# Mutating an antibody Fv against an HMA domain-containing protein

The target was an HMA domain-containing protein from Leadbetterella byssophila: MKEPHPQLPELMQRIIFRTDPPSLLKLETLSIELKNVGISNFDVDFETCEISVVCPHVKSIQQVECALRKAGFKCPRLK

The starting Fv, numbered sequentially along its heavy and light chains, was: VH: QVQLKESGPGLVAPSQSLSITCTVSGFSLAFVHMNWVRQPPGKGLEWLGMIDFLGKTSYNSALKSRLSISKDNSKSQVFLKMNSLHTDDTARYYCARTKQLEFAYWGQGTTLTVSS VL: DIQMTQSPASLSASVGETVTITCRASGNIYYQLAWYQQKQGKSPQLLVYYVDILADGVPSRFSGSGSGTQYSLKINSLQPEDFGSYYCQHIFNLPYTFGGGTKLEIK

Co-folded model of the target and the binder:
């Protein structure tokens, strides 16, 4: 039996959140907050309001959500 | 309707400088990362550098002393400058935009020839 | 910096054959591996990302696999439109380096 990306939740190397609209100030703060938890690789899709983040394991999902809220995003939702 | 188009001088003498412009449409530069990639004739792709949405740059370590990337969000333009050109810098130069971290959108590229 | 070593550099195959292209990273890239197809005279196009997810419009005869430092692209039942060059790239961290490429030619 083939397992696509086994342990994806624990080996989730890419996390996508749908959020309220970004702004440069929020993104600047987000960059700082993510760097504080060891995450430097992320991208934003302005049209869908999605933030994609590279992180090493499942506990990083909570850290990313926390960073989003600290940066001023009000309604981050895991996609 | 995401579009990227590179424009540059075509032919440049050795030791001179290169300036290539990537003009974009269909999106805002303020919220994307933009990358530069080159390809010498008959050879592979070489990542040159990136400018992130905050304007921070990162460069290929072998080339970083000669490279400068900048952008003007209001003009929808990204700029690549390279100093002290060698004939080995002859290549097709591409700009590329990420989507969810991947290089999903590429320009058609512009050819630079470095020759006496 | 993480370097990508791609093999083979060139490959000749007939329509209907199955081929495999490999890519080795000099350090763990945690599944952050993409493949690009470049047809002669054209810009590269994203083919596969996150190891094994096909980009939109890519036929199911393409498949990716791998983990850690070792990754592969497999093309089943080659078609005439599949000939060209293929590049791997990691996007785990900066710099986002490419493999040296594989030129796939019709036999």
């Amino acid at each position: 039996m083939k397992e696509p990306h086994p342990q994806l939740p624990e080996l989730m190397q890419r996390i996508i959140f749908r959020t309220d609209p970004p702004s440069l100030l929020k993104l600047e703060t987000l960059s700082i907050e993510l760097k504080n938890v060891g995450i430097s690789n992320f991208d934003v899709d302005f049209e869908t309001c999605e933030i994609s983040v590279v992180c090493p394991h499942v506990k990083s999902i909570q850290q990313v959500e926390c960073a989003l809220r600290k940066a001023g995003f009000k309604c981050p939702r895991l996609k | 309707q995401v579009q990227l188009k590179e424009s540059g001088p075509g032919l440049v003498a050795p030791s001179q400088s290169l300036s290539i412009t990537c003009t974009v449409s269909g999106f805002s530069l303020a919220f994307v990362h933009m990358n530069w990639v080159r390809q010498p004739p008959g050879k592979g792709l070489e990542w040159l550098g990136m400018i992130d949405f905050l304007g921070k740059t990162s460069y290929n370590s072998a080339l970083k002393s000669r490279l400068s990337i900048s952008k003007d969000n209001s003009k929808s333009q990204v700029f690549l400058k390279m100093n002290s050109l060698h004939t080995d810098d002859t290549a097709r130069y591409y700009c590329a935009r990420t989507k969810q971290l991947e290089f999903a959108y590429w320009g058609q590229g512009t050819t630079l020839t470095v020759s006496s | 910096d993480i370097q990508m070593t791609q093999s083979p550099a060139s490959l000749s195959a007939s329509v209907g054959e199955t081929v495999t292209i490999t890519c080795r990273a000099s350090g763990n890239i945690y599944y952050q591996l993409a493949w690009y197809q470049q047809k002669q005279g054209k810009s590269p196009q994203l083919l596969v990302y996150y190891v094994d997810i096909l980009a939109d419009g890519v036929p199911s005869r393409f498949s990716g696999s791998g983990s850690g430092t070792q990754y592969s692209l497999k093309i089943n039942s080659l078609q005439p439109e599949d000939f060209g060059s293929y590049y791997c790239q990691h996007i785990f961290n900066l710099p986002y380096t490419f493999g040296g490429g594989t030129k796939l030619e019709i036999k």

All structures and binding outcomes here were predicted by computer, and none was measured.

1. The first round tried heavy H33N, and predicted affinity fell. This CDR-H1 histidine had hydrogen-bonded to the backbone of target F42 and rested against target D43. The smaller asparagine may have given up that packing, though the variant could not be placed reliably. The starting Fv remained the working design.

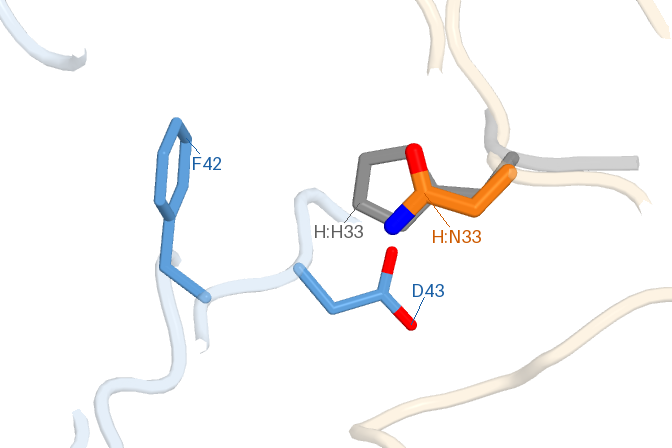
Heavy H33N beside target F42 and D43, with the old side chain gray, the new one orange and target residues blue. These views use one predicted model apiece and draw its polar contacts as dashes; a bond that most other predictions lack is treated as absent in the text.

2. Heavy L54T, heavy L101F and light Y96L together sharply decreased predicted affinity. Heavy L54 had touched target E28, and light Y96 had hydrogen-bonded to target N41. Heavy L101, in CDR-H3, had nestled among target R14, N41, F42, D43 and S52. No dependable complex emerged, and no single mutation could be blamed.

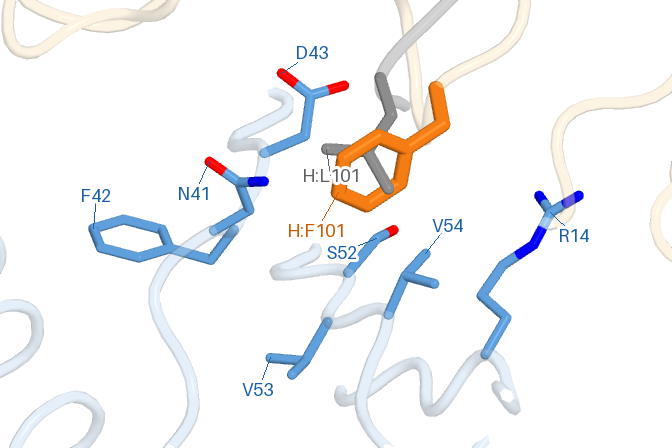
Heavy L101F among target R14, N41, F42, D43 and S52.

3. With heavy L101P alone, predicted affinity fell steeply. Besides its side-chain packing, the leucine had made a backbone hydrogen bond to target D43. Proline lacks an amide hydrogen and restricts a loop's shape, so it plausibly disturbed both.

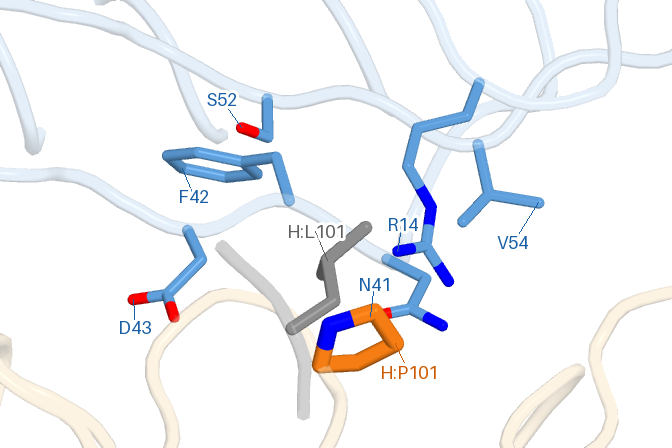
Heavy L101P overlaid on the earlier complex, near target R14, D43 and S52.

4. Light I91Y also brought a large decrease in predicted affinity. This CDR-L3 isoleucine had bonded to target N41 through its backbone. The variant's placement was uncertain, but a bulky ring may have pushed that backbone out of position.

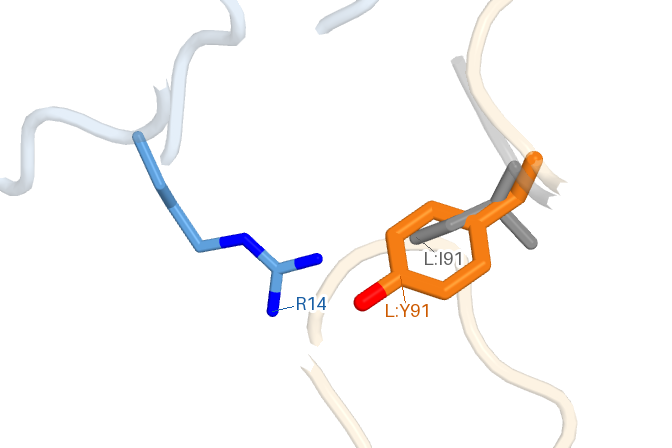
Light I91Y overlaid on the earlier complex, near target R14.

5. Heavy G26S left predicted affinity essentially unchanged and was not kept. The glycine had only grazed target E47, and the serine found no lasting partner, suggesting a peripheral position. Light F92 gained contact with target P56, to no evident benefit.

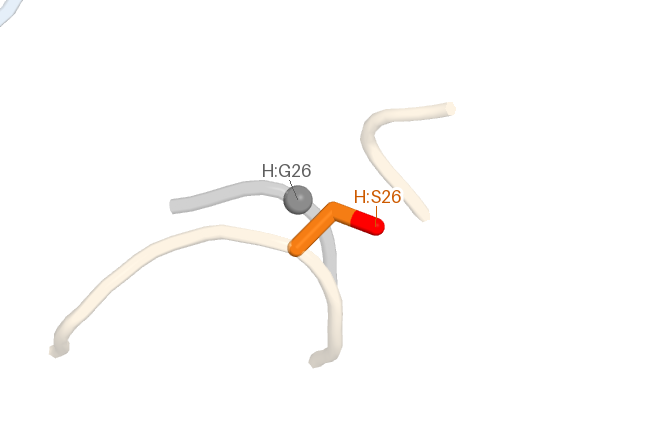
Heavy G26S, with no target residue close enough to draw.

6. Predicted affinity fell sharply with heavy F53G. The CDR-H2 ring had lain against target L27 and F42, a hydrophobic patch where a helix met a loop. Glycine probably left that patch uncovered and may also have loosened CDR-H2.

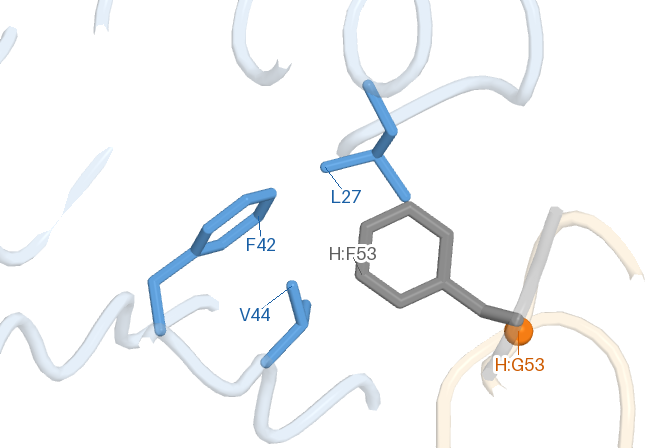
Heavy F53G overlaid on the earlier complex, near target L27, F42 and V44.

7. This round combined heavy F31Y, heavy F53I and light I91M, and predicted affinity decreased. Heavy F31 had contacted target P22, S23, L24, L27 and F46, a largely nonpolar surface that might disfavor an added hydroxyl. However, the other mutations could have disturbed packing at target F42 or the bond to target N41, and the modelled complex was too uncertain to tell.

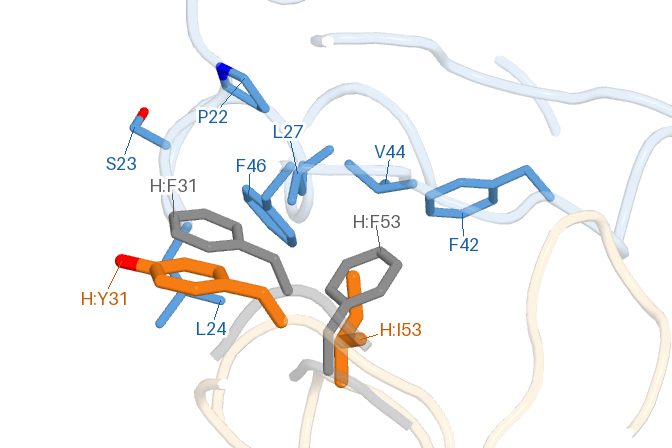
Heavy F31Y and F53I near target L24, L27, F42 and F46.

8. Heavy T98L, light Y31R and light Y49F produced a large fall in predicted affinity. Leucine had no hydroxyl to replace heavy T98's hydrogen bond to target D43, which was one possible cause. Light Y31 had leaned on target Q13, while light Y49, in the framework, had only brushed target R14. The new contacts could not be established.

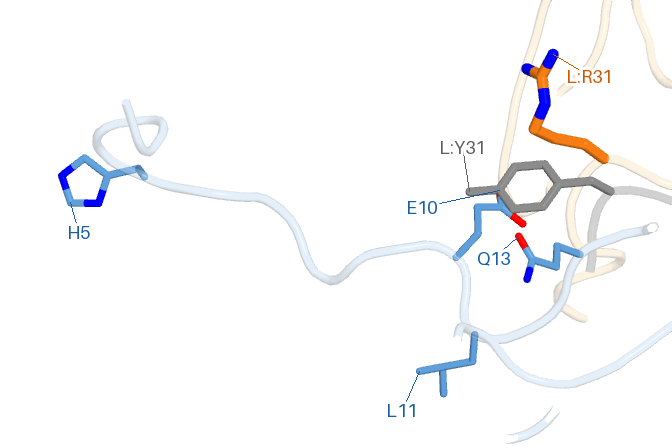
Light Y31R near target H5, E10, L11 and Q13.

9. Predicted affinity decreased greatly with heavy G26S, F53S and E102N. The first had been neutral alone, so suspicion fell on the others. Serine put a small polar group opposite target L27 and F42, and asparagine removed the charge behind heavy E102's salt bridge to target R14.

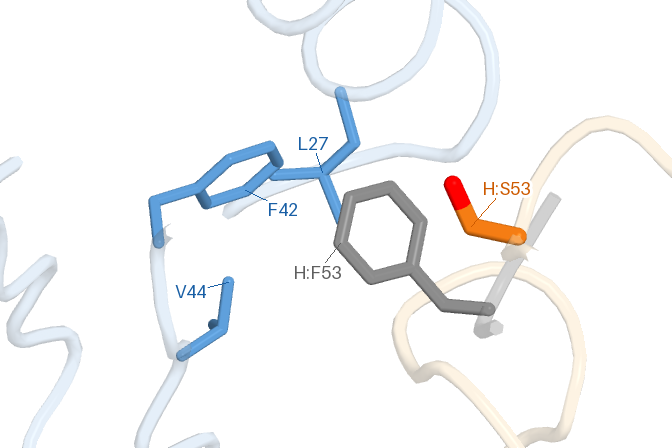
Heavy F53S near target L27, F42 and V44.

10. Heavy F53Y, heavy L101P and light Y96V came next, and predicted affinity fell far below that of the working design. The proline had done comparable harm alone. That obscured any cost of adding a hydroxyl near target L27 and F42, or of losing light Y96's hydrogen bond to target N41.

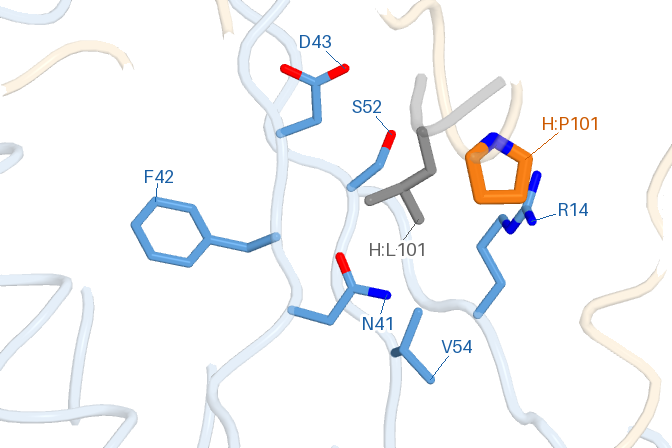
Heavy L101P overlaid on the earlier complex, near target N41, F42 and D43.

11. With light I91T, F92I and Y96R, predicted affinity held about level, and the set was not adopted. All three CDR-L3 positions kept their hydrogen bonds to target N41, which may explain the tolerance. Light T91 added a bond to target R14, and light 92 shifted its packing from target V54 to M12.

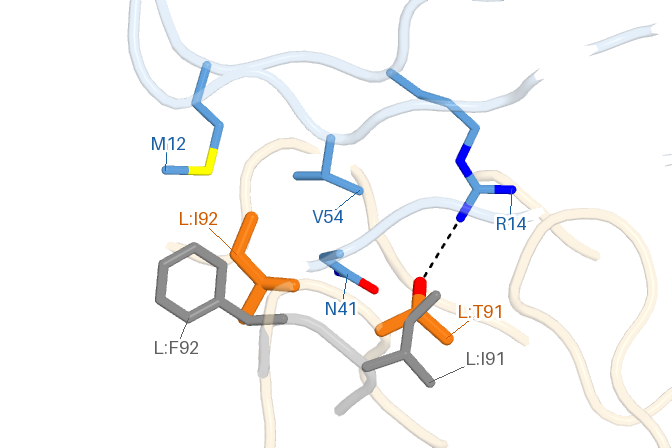
Light I91T and F92I near target M12, R14, N41 and V54.

12. Heavy L101R decreased predicted affinity substantially. The leucine had fitted against target R14, F42 and their neighbors. Although no reliable arrangement was found, arginine would likely have crowded this site and buried a positive charge beside that of target R14.

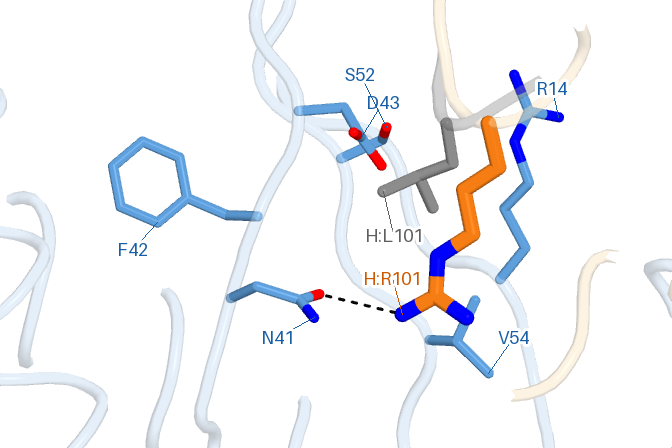
Heavy L101R among target R14, F42, D43 and S52.

13. Heavy H33N, heavy F53L and light Q32N were combined, and predicted affinity rose, making this the working design. Heavy N33 kept the bond to the target F42 backbone and added one to target N41. Heavy L53 held target F42 but left L27, which heavy L54 picked up. Light N32 stayed against target V54 without the old bond to R14. Elsewhere, heavy K56 gained a bond to the target S40 backbone, while heavy Q100 lost its bond to target E50. Since heavy H33N alone had hurt, its effect apparently depended on its companions.

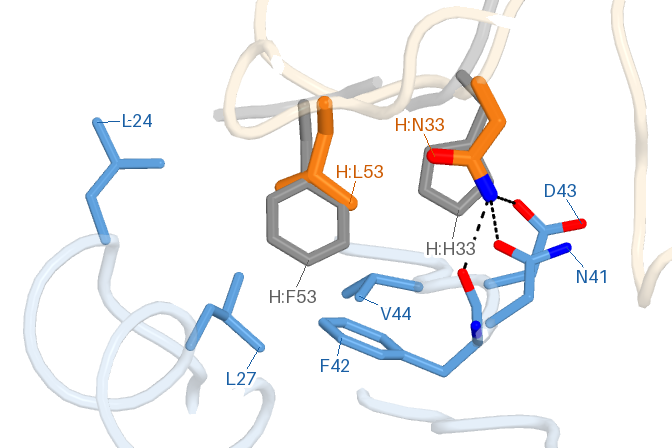
Heavy F53L and H33N near target L27, N41, F42 and D43.

14. On that new background, heavy K56R, heavy L101V and light Y31N made predicted affinity fall steeply. Light Y31 had scarcely reached target K2, so the heavy mutations seemed likelier causes, though the complex was unresolved. Arginine may have upset the bond to target S40, and valine may have been too short to span target F42, D43, S52 and V53.

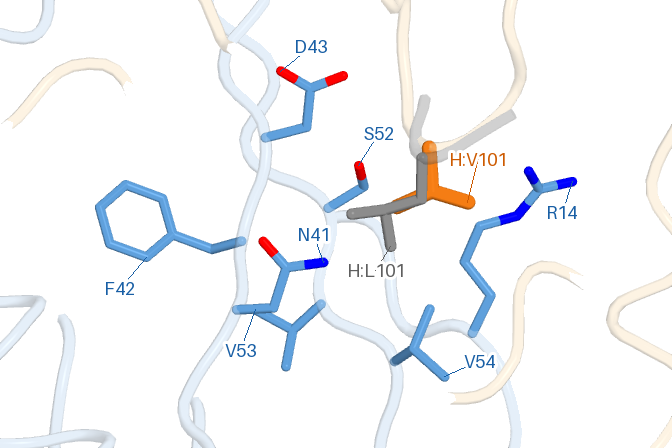
Heavy L101V among target F42, D43, S52 and V53.

15. Predicted affinity increased with heavy T98S, Q100H and L101F, and all were carried forward. Heavy S98 preserved the hydrogen bond to target D43. Heavy Q100 had offered only a backbone bond to that aspartate, whereas histidine also lay against target R14 and I16 and hydrogen-bonded to target R14, E50 and S52. Heavy F101 kept the leucine's contacts and extended to target R14, N41 and V54, while heavy K99 gained a salt bridge to target D45. Fuller coverage of the target's strands probably helped, but no mutation was isolated, and the same phenylalanine had been part of round 2's loss.

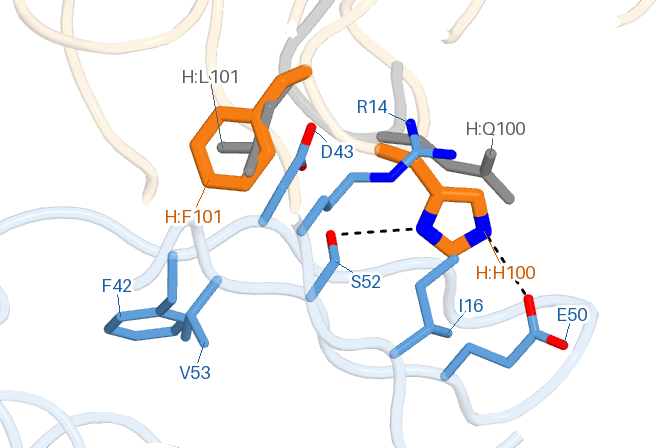
Heavy L101F and Q100H near target R14, I16, D43, E50 and S52.

16. Light F92L gave a further rise in predicted affinity and joined the working design. The phenylalanine had touched target M12 and V54, whereas leucine retained only M12. The contacts did not explain this gain.

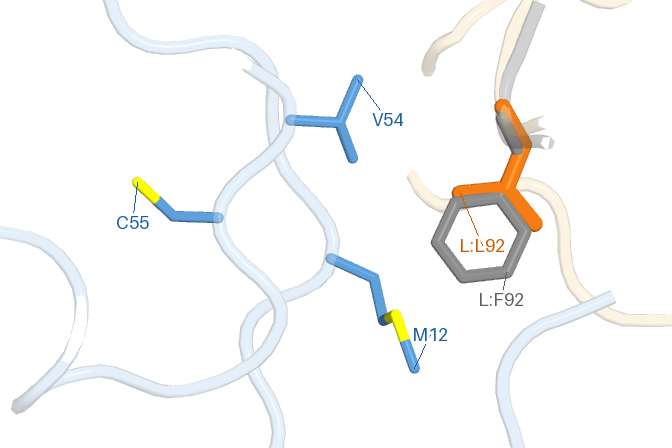
Light F92L near target M12, V54 and C55.

17. Heavy K56P, heavy F101V and light Y31G led to a large decrease in predicted affinity. Proline lost the bond to target S40, and glycine lost contact with target Q13. Valine kept the backbone bond to target D43, but its packing shrank to target R14 alone. The links from heavy S98 and K99 to target D43 and D45 also disappeared, suggesting that CDR-H3 sat less securely.

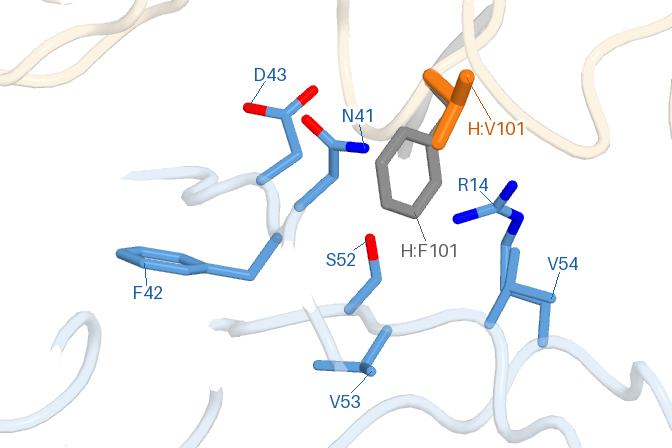
Heavy F101V among target R14, F42, D43 and S52.

18. With heavy N33L, light Y30R and light N32M, predicted affinity fell sharply. Heavy N33 and light N32 had hydrogen-bonded to the backbones of target F42 and M12, respectively, and their nonpolar replacements offered only packing. Light R30 traded the tyrosine's contacts with target E10 and M12 for a bond to the target P56 backbone, and heavy S98 lost target D43. The added packing apparently could not repay the lost polar contacts.

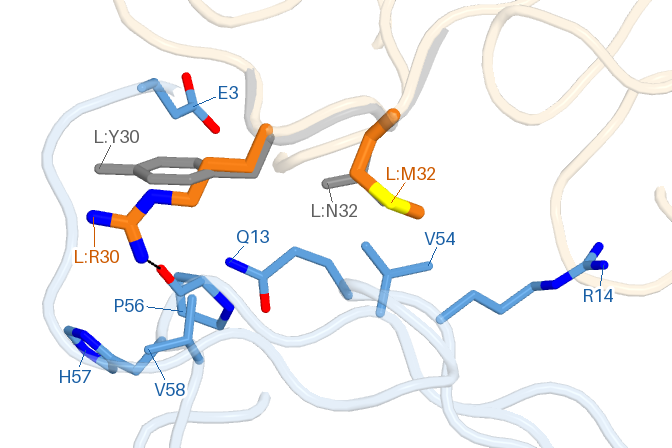
Light Y30R and N32M near target Q13, R14, V54 and P56, with the earlier binder overlaid on the new complex.

The best design overall came from round 16, with predicted affinity far above the start and a confidently modelled interface. It carried heavy H33N, F53L, T98S, Q100H and L101F, plus light Q32N and F92L.

Its sequence was: VH: QVQLKESGPGLVAPSQSLSITCTVSGFSLAFVNMNWVRQPPGKGLEWLGMIDLLGKTSYNSALKSRLSISKDNSKSQVFLKMNSLHTDDTARYYCARSKHFEFAYWGQGTTLTVSS VL: DIQMTQSPASLSASVGETVTITCRASGNIYYNLAWYQQKQGKSPQLLVYYVDILADGVPSRFSGSGSGTQYSLKINSLQPEDFGSYYCQHILNLPYTFGGGTKLEIK

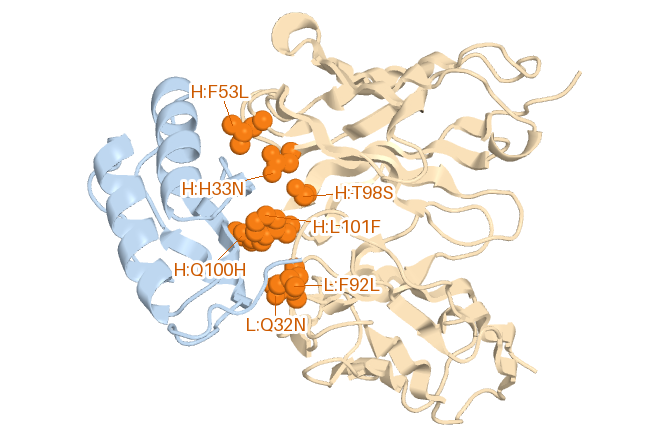
The final complex, with the target pale blue, the binder pale orange and side chains that differ from the start as orange spheres.

Above all, the predictions favored a CDR-H3 fitted closely around target R14 and D43. That meant a large hydrophobic residue at heavy 101, best as phenylalanine alongside histidine at heavy 100 and a small hydroxyl side chain at heavy 98. Complementary charges surrounded this core, with heavy R97, K99 and E102 pairing with target E47, D45 and R14.

On the flanks, they favored hydrophobic side chains at heavy 31 and 53 around target L27, and leucine at light 92 against target M12. Asparagines at heavy 33 and light 32, adopted together with heavy L53, bonded to the target's backbone, as did heavy K56. The clearest things to avoid were proline or arginine at heavy 101, glycine at heavy 53 and tyrosine at light 91. Valine at heavy 101 and nonpolar replacements for the asparagines also looked unfavorable, though they were tested only in combinations.